# Shaping a nanobody against a phenylacetic acid degradation-related protein

Our target, a phenylacetic acid degradation-related protein from Alicycliphilus denitrificans: MDSPFLGMLGVELVELRQDWCVLELEVHPRHCNRRGTLHGGMISALLDAGCVYAAITLNDESALAGGATVMLSVNFTSEAQSGTRIRVEALVERRGRGITFCSGRLLGPEGDLIAASHCAVKVYRAPE

Our starting nanobody: EVQLVESGGGLVQAGGSLRLSCVASGITIEFAYLAWYRQPPGNERDWVATILMNVPRYADSVKGRFTVSRDNAKNTLYLQMNSLEPEDTATYYCWDVDNQIWGQGTLVTVSS

This is the structural model for those sequences.
């Protein structure tokens, strides 16, 4: 769902495996608010994307999933500056019947926490 | 409107190679979440491979033999199939995960 948007922003998918996703971004001024720090909307977009990608990794070879965010909760814990390389780590916490629950962390280059999220993703399967 | 058109199928002998193409319109393939499926005669469609951004994944039955790639300038997804076996005989489909759109398919027949 968000791949064209992420491509426009310069987001890189670094790792994608069962229940896990890593995204990275080099922060540039166009990602920042008027104060020159990474925009809260950008932080939210990264955490949303990471959680959705983790959720759609699917747990078997015969089923391919898309996903749509139903709920995203973000705690903004610190700021990030332009010129910083940041990292999203997203993990599936639990796969329910049609809803997958994920957590995400946005990290600075020293592993410092910039923001954390919980996400509920509606996962749907390919037609068979 | 999103469209996917597969080509490159044909008859090939066991051990041979074939490259399938899926030309996309209405989406930008670089950013798309795309998959290859195949439907053996008289059977259901089986997942073969996916690509999300630059990260490919493969079904166990094709790992090491098939490679998915894309050419963004041509808006085309490829499936390179090597070391083909008769069990690979199927109609191969390209599928857009997010838009839920199938191509029309291209037939691959692997003879012994």
């Amino acid at each position: 769902m968000d791949s064209p948007f992420l491509g426009m922003l310069g987001v890189e998918l670094v790792e994608l495996r069962q229940d896990w996703c890593v995204l990275e971004l080099e922060v540039h001024p166009r990602h920042c608010n008027r104060r020159g720090t990474l925009h809260g909307g950008m932080i939210s977009a990264l955490l949303d994307a990471g959680c959705v990608y983790a959720a759609i990794t699917l747990n078997d070879e015969s089923a391919l999933a898309g996903g749509a965010t139903v709920m995203l909760s973000v705690n903004f814990t610190s700021e990030a500056q332009s010129g910083t390389r940041i990292r999203v780590e997203a993990l599936v916490e639990r796969r329910g019947r049609g809803i997958t629950f994920c957590s995400g962390r946005l990290l600075g280059p020293e592993g410092d926490l910039i923001a954390a999220s919980h996400c509920a993703v509606k996962v749907y399967r390919a037609p068979e | 409107e999103v469209q996917l058109v597969e080509s490159g199928g044909g008859l090939v002998q066991a051990g041979g190679s074939l490259r399938l193409s899926c030309v996309a319109s209405g989406i930008t393939i670089e950013f798309a979440y795309l998959a290859w499926y195949r439907q053996p005669p008289g059977n259901e469609r089986d997942w073969v491979a996916t690509i999300l951004m630059n990260v490919p994944r493969y079904a166990d039955s094709v790992k090491g033999r098939f490679t998915v790639s894309r050419d963004n300038a041509k808006n085309t997804l490829y499936l390179q199939m090597n070391s083909l076996e008769p069990e690979d005989t199927a109609t191969y489909y390209c599928w857009d995960v997010d838009n839920q759109i199938w191509g029309q398919g291209t037939l691959v027949t692997v003879s012994s």

Let's look at the site. The binder's CDR1 loop rests on the target's helix at Ser3, Pro4 and Gly7, while CDR2 covers the target's strand residues Leu13 and Leu16 and its helical Tyr53. Several binder side chains surround Leu64, on a target loop.

Every structure and binding verdict here comes from computation, with no experiment behind it. Numbering is sequential along each chain, without an antibody scheme, and residues are the binder's unless I assign them to the target. Each variant is built on the best design so far, the incumbent, and compared with it.

## 1. Positions 33, 52, 97 and 98

Once we have leucine in place of Tyr33 and Asp98, glycine in place of Leu52 and phenylalanine in place of Val97, the nanobody becomes a weaker binder in the prediction. No reliable pose emerges. Leu52 covers the target's Leu13, Leu16 and Tyr53, so glycine plausibly leaves a hydrophobic gap.

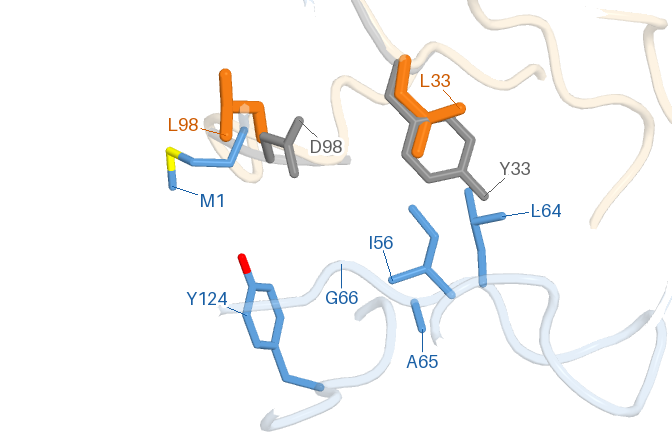
Leu33 and Leu98 overlaid on the incumbent's pose near the target's Ile56, Leu64 and Tyr124, with old side chains gray, new ones orange and target residues blue. Throughout, dashed lines are the polar contacts of just the one model drawn; only those that persist from model to model count as bonds in the text.

## 2. Positions 31, 33 and 100

Tyrosine in place of Phe31, phenylalanine in place of Tyr33 and arginine in place of Gln100 probably improve binding greatly, as modelled. Both rings keep their partners, while Arg100 lies against the target's Tyr124, which glutamine only grazes. Arginine suits aromatic surfaces, but framework contacts shift too, so we cannot assign the credit. This becomes the incumbent.

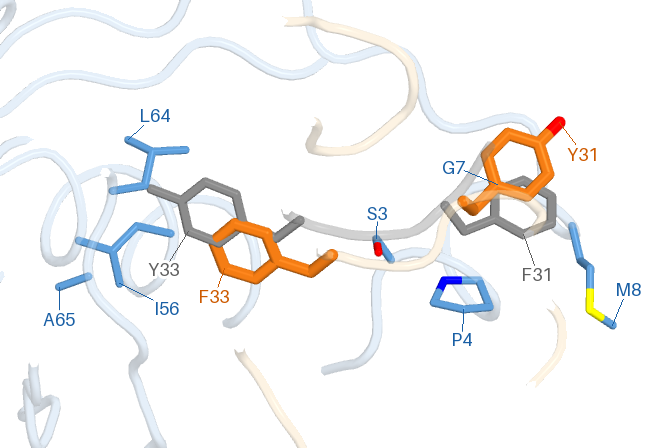
Tyr31 and Phe33 with the target's Ser3, Pro4, Gly7, Ile56 and Leu64.

## 3. Positions 29 and 98

We try valine in place of Ile29 and glycine in place of Asp98; predicted binding drops. Position 29 has no lasting partner either way, and position 98 still just brushes the target's Tyr124. The contacts don't explain this loss.

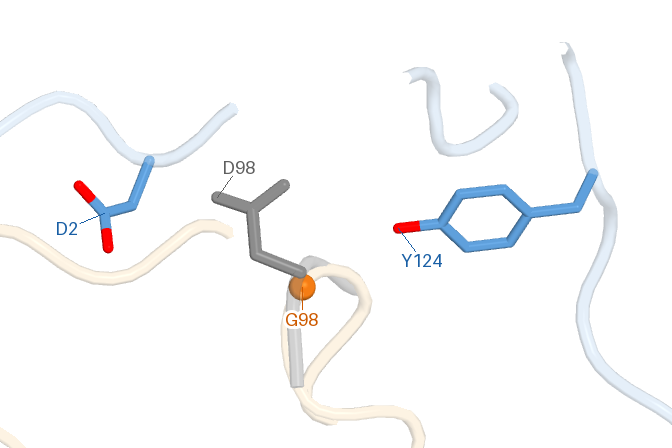
Glycine in place of Asp98, near the target's Asp2 and Tyr124.

## 4. Positions 29, 33 and 55

It would seem that valine in place of Ile29, leucine in place of Phe33 and isoleucine in place of Val55 leave predicted affinity about where it was. Leu33 keeps the target's Leu64 but loses its Ile56, while Ile55 reaches beyond the target's Leu13 to its Glu15 and Leu16. Arg57 gains a hydrogen bond to the target's Thr57 backbone. Gains and losses may cancel, and the incumbent stays.

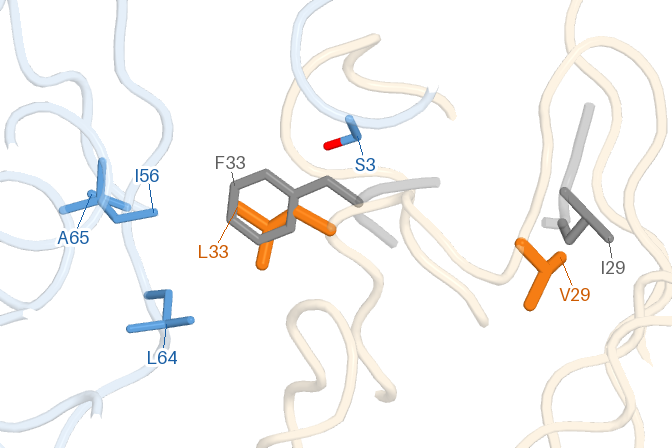
Leu33 and Val29, with the target's Ser3, Ile56 and Leu64.

## 5. Positions 33, 55, 56 and 98

Once we introduce leucine in place of Phe33 and Pro56, isoleucine in place of Val55 and glycine in place of Asp98, the nanobody is predicted to bind more tightly. Leu33 again holds the target's Leu64, Ile55 spans its Leu13 and Leu16, and positions 56 and 98 hardly engage it.

Now notice the unmutated Arg57. It bonds to the target's Thr57 backbone and also forms a salt bridge with the target's Asp60. Removing the neighboring proline may let it settle, though nothing isolates that effect. All four mutations carry forward.

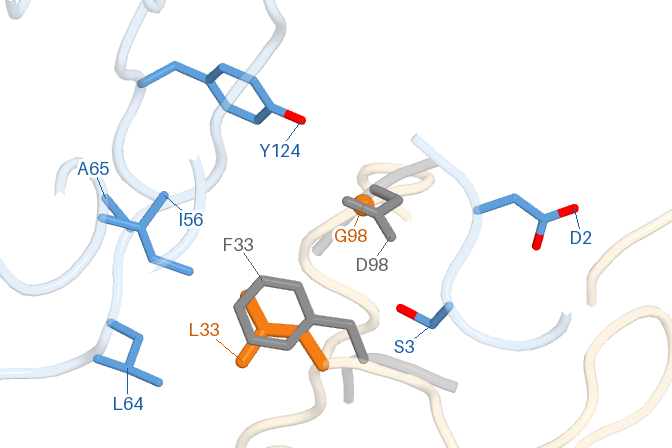
Leu33 and Gly98, with the target's Ile56, Leu64 and Tyr124.

## 6. Positions 55 and 57

Alanine in place of Ile55 and isoleucine in place of Arg57 probably impair binding severely, by the computation. Arginine bonds to the target's backbone at Thr57, Asn59 and Ser62 and pairs with its Asp60. Isoleucine can do neither and keeps only the target's Leu64. Alanine, meanwhile, scarcely reaches the strand leucines. Either loss could matter.

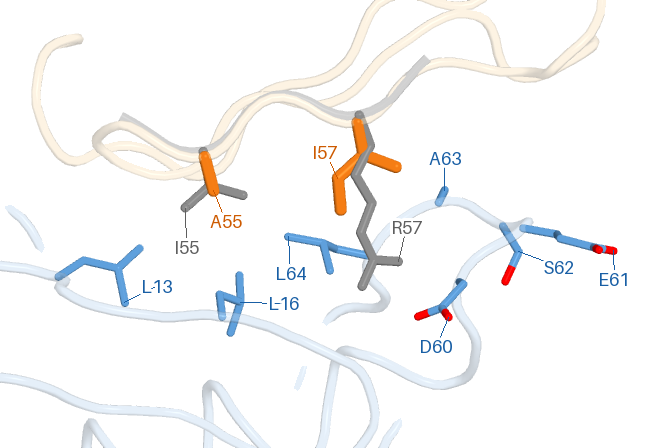
Ile57 and Ala55, with the target's Leu13, Leu16, Asp60 and Leu64.

## 7. Positions 28, 31 and 98

We try serine in place of Thr28 and arginine in place of both Tyr31 and Gly98; modelled binding falls sharply. Arg31 finds the target's Val11 backbone but gives up its Ser3 and Pro4, and Arg57 loses its salt bridge. Positions 28 and 98 remain peripheral, so I suspect those losses.

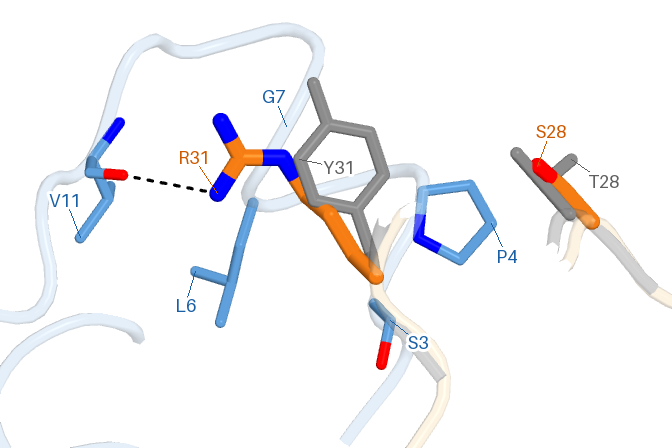
Arg31 and Ser28, with the target's Ser3, Pro4, Gly7 and Val11.

## 8. Positions 33 and 55

It would seem that tyrosine in place of Leu33 and valine in place of Ile55 leave computed affinity far lower. Yet Tyr33 adds contact with the target's Ile56 and hydrogen bonds to its Leu64 and Ala65 backbone, while Val55 keeps both strand leucines. The contacts don't account for this. Burying a hydroxyl may cost more than its bonds repay.

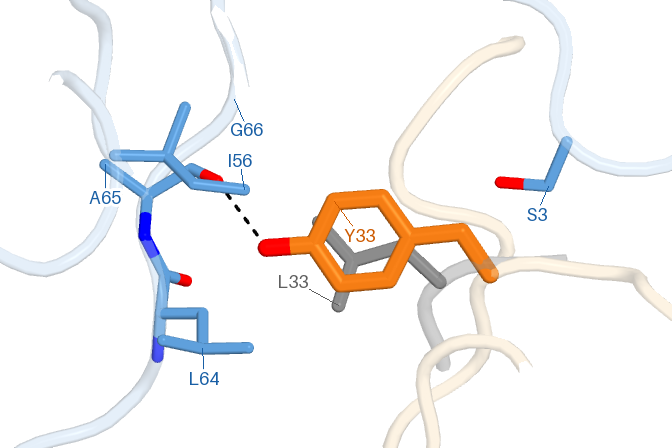
Tyrosine in place of Leu33, with the target's Ile56, Leu64 and Ala65.

## 9. Positions 28, 52, 54 and 57

Once we put valine in place of Thr28, isoleucine in place of Leu52, tryptophan in place of Asn54 and lysine in place of Arg57, predicted binding becomes much weaker. Ile52 keeps the same partners, and Val28 and Trp54 find no stable ones. Lys57 bonds to the target's Asp60 backbone but loses arginine's salt bridge and original hydrogen bonds. Charge alone may be no substitute for arginine's broad, forked tip.

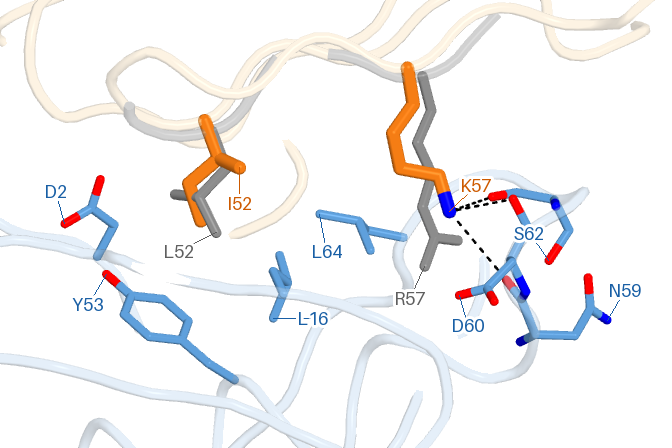
Lys57 and Ile52, with the target's Tyr53, Asn59, Asp60, Ser62 and Leu64.

## 10. Positions 31 and 53

Lysine in place of Tyr31 and asparagine in place of Met53 probably weaken binding a great deal, as modelled. The old residues cover the target's Ser3 helix and its Leu13. Polar replacements may suit those surfaces poorly, but without a trustworthy pose we cannot check.

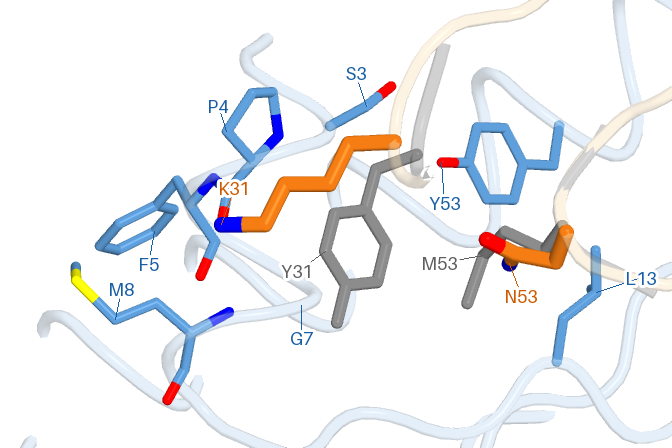
Lys31 and Asn53 overlaid on the incumbent's pose, with the target's Ser3, Pro4, Leu13 and Tyr53.

## 11. Positions 31, 55, 95 and 100

We try glutamine in place of Tyr31, tyrosine in place of Ile55, methionine in place of Trp95 and tryptophan in place of Arg100; binding drops steeply, per the model. Met95 keeps the target's Ala126, and Trp100 spreads from its Tyr124 to Pro127. But Gln31 loses the target's Pro4, Tyr55 trades its Leu13 for Leu64, and Arg57's salt bridge breaks. The added packing apparently cannot compensate.

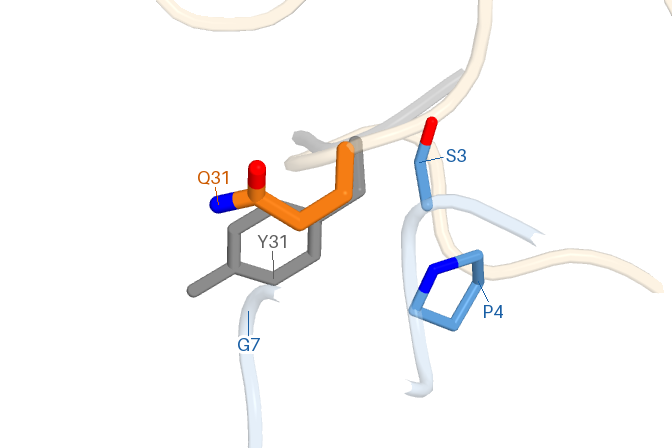
Glutamine in place of Tyr31, with the target's Ser3, Pro4 and Gly7.

## 12. Positions 31 and 57

It would seem that lysine in place of Tyr31 and asparagine in place of Arg57 leave expected affinity much lower. The pose is uncertain. We remove the ring on the target's helix, and asparagine is presumably too short to reproduce arginine's network.

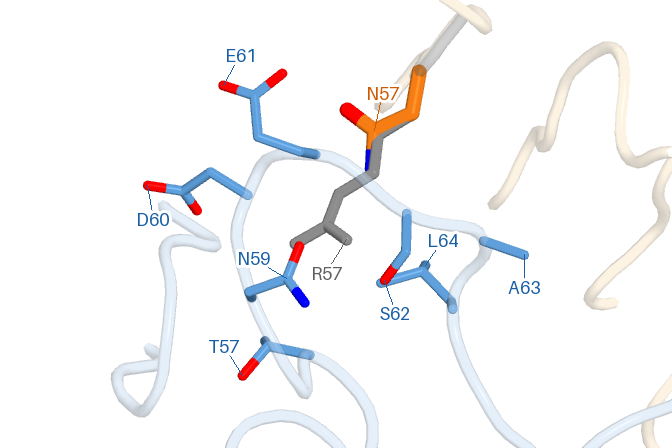
Asn57 overlaid on the incumbent's pose, with the target's Thr57, Asn59, Asp60 and Ser62.

## 13. Positions 52 and 100

Once methionine goes in place of Leu52 and valine in place of Arg100, the nanobody becomes a far weaker binder in the model. Met52 adds the target's Leu16, but Val100 loses its Tyr124. Leu33 also leaves the target's Leu64, and Arg57 switches some backbone partners, so the damage may be partly indirect.

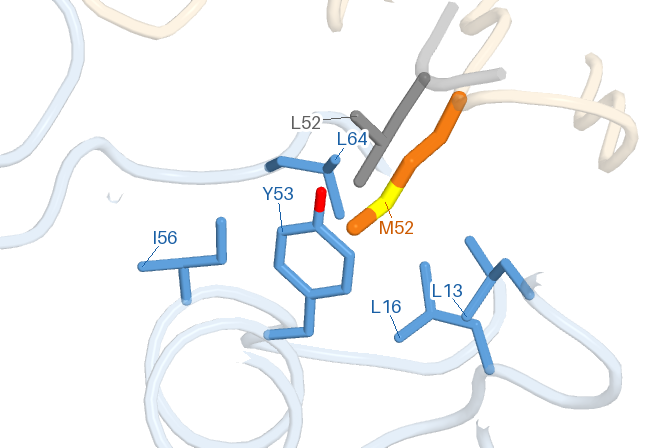
Methionine in place of Leu52, with the target's Leu13, Leu16, Tyr53 and Leu64.

## 14. Positions 31, 52 and 54

Phenylalanine in place of Tyr31, with isoleucine in place of both Leu52 and Asn54, probably impairs binding heavily, the model predicts. Phe31 keeps the helix contacts, Ile54 still only skims the target's Leu13, and Ile52 loses its Leu64. Branching near the backbone may fit position 52 poorly, but so small a contact change hardly explains the drop.

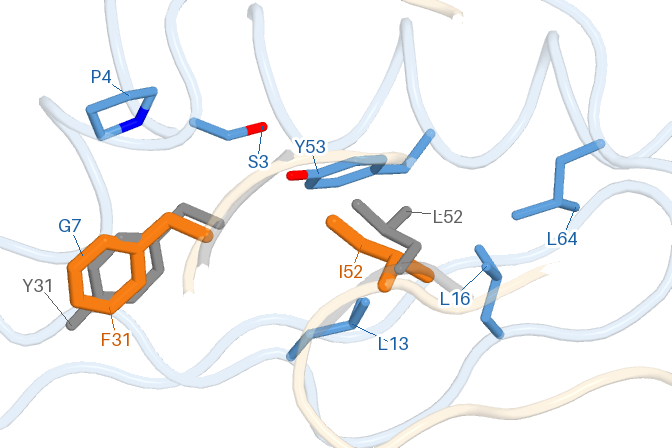
Phe31 and Ile52, with the target's Ser3, Pro4, Leu13, Tyr53 and Leu64.

## 15. Positions 31, 33, 55 and 100

We try phenylalanine in place of Tyr31, tyrosine in place of Leu33, valine in place of Ile55 and glutamine in place of Arg100; computed binding declines. Phe31 loses the target's Ser3 and Gln100 mostly releases its Tyr124, while Tyr33 again bonds to the target's backbone. This variant contains both mutations of variant 8 yet suffers less, a warning that effects may not simply add.

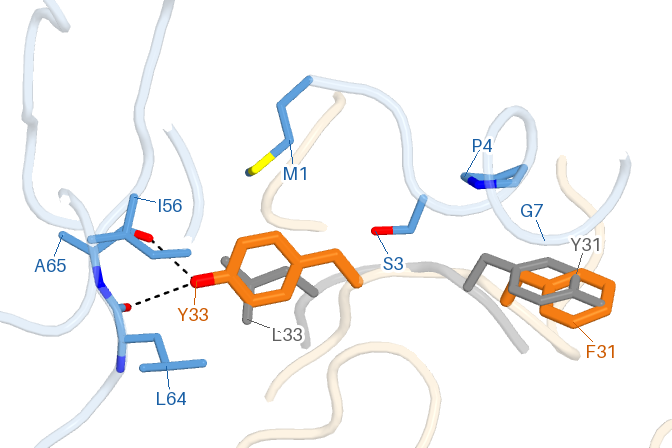
Tyr33 and Phe31, with the target's Met1, Ser3, Pro4, Ile56 and Leu64.

## 16. Positions 31, 33, 52 and 57

It would seem that histidine in place of Tyr31, glycine in place of Leu33, phenylalanine in place of Leu52 and asparagine in place of Arg57 leave predicted affinity far lower. There is no dependable pose to inspect. Leu33, Leu52 and Arg57 all touch the target's Leu64, so changing them together plausibly dismantles its enclosure.

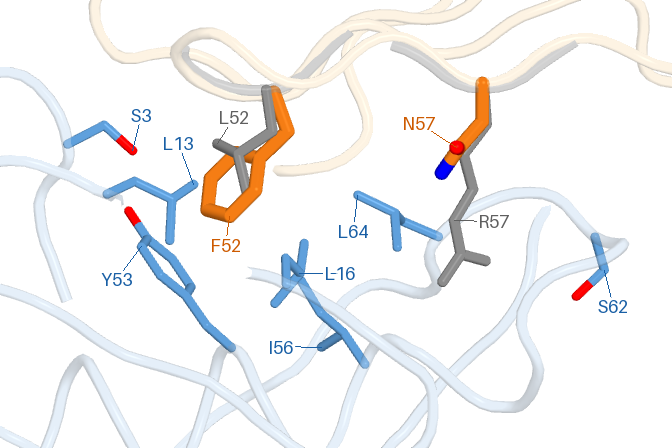
Asn57 and Phe52 overlaid on the incumbent's pose, with the target's Leu13, Tyr53, Ser62 and Leu64.

## 17. Positions 55 and 98

Once we introduce lysine in place of Ile55 and asparagine in place of Gly98, the nanobody becomes a tighter binder, as modelled. Lys55 keeps the target's Leu13 and Leu16, adds its Glu15 and bonds to its Val14 backbone. A long hydrocarbon stem with a polar tip seems to suit this strand.

Asn98 and Asn54 gain hydrogen bonds to the target's backbone at Gly67 and Leu13 respectively, although Arg100 leaves the target's Tyr124. We cannot separate the two mutations, and both enter the incumbent.

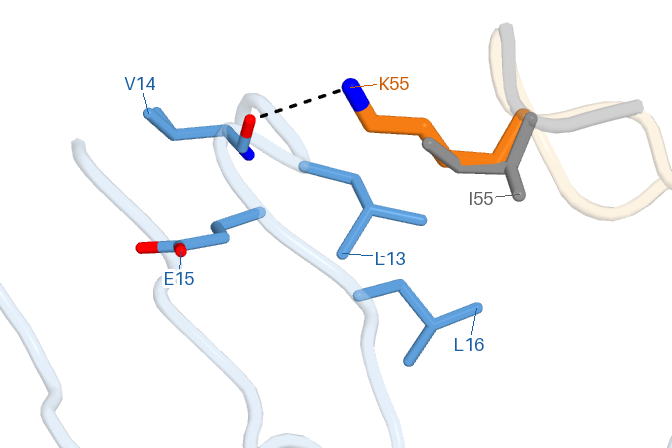
Lysine in place of Ile55, with the target's Leu13, Val14, Glu15 and Leu16.

## 18. Positions 50, 95, 97 and 98

Isoleucine in place of Thr50, tyrosine in place of Trp95, phenylalanine in place of Val97 and leucine in place of Asn98 probably impair binding greatly, in the prediction. No convincing pose results. Larger residues at 50 and 97 may crowd the target's Leu64, Tyr95 offers its Pro127 a smaller ring, and leucine's side chain cannot hydrogen-bond to its Gly67.

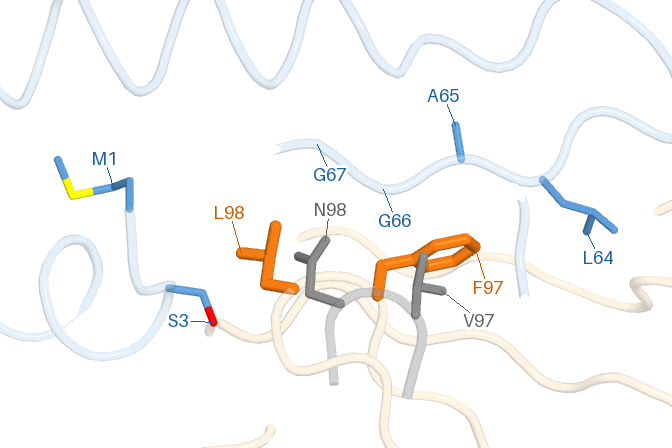
Leu98 and Phe97 overlaid on the incumbent's pose, with the target's Leu64, Ala65, Gly66 and Gly67.

## What this target wants

The best design overall is variant 17: EVQLVESGGGLVQAGGSLRLSCVASGITIEYALLAWYRQPPGNERDWVATILMNKLRYADSVKGRFTVSRDNAKNTLYLQMNSLEPEDTATYYCWDVNNRIWGQGTLVTVSS

It differs from the start at Tyr31, Leu33, Lys55, Leu56, Asn98 and Arg100, and is predicted to bind far better, with a confidently modelled interface.

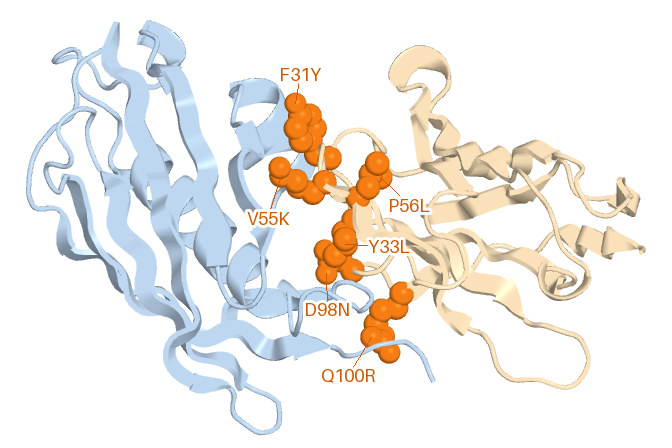
The final complex, with the target pale blue, the binder pale orange and side chains changed from the start as orange spheres.

So what do the predictions favor? They favor moderately sized side chains around the target's Leu64, here Leu33, Thr50 and Leu52, with Leu52 and Met53 covering its Leu13 and Tyr53. Against the target's Ser3 helix, they favor an aromatic ring at 31, here tyrosine.

Around that core, they favor polar groups that reach the target's backbone: Lys55, Asn54, Asn98 and Arg57, which also pairs with the target's Asp60. Leu56 and Arg100 arrive with improvements, but neither ends up with a steady contact, so their roles are less certain.

The predictions argue against replacing Arg57 or Leu52, putting flexible polar residues at 31, restoring tyrosine at 33, or pairing Phe97 with Leu98. Every variant changes several positions, so these are inferences. Extra contacts alone are a poor guide, because the favored design keeps its hydrophobic core and its backbone hydrogen bonds together.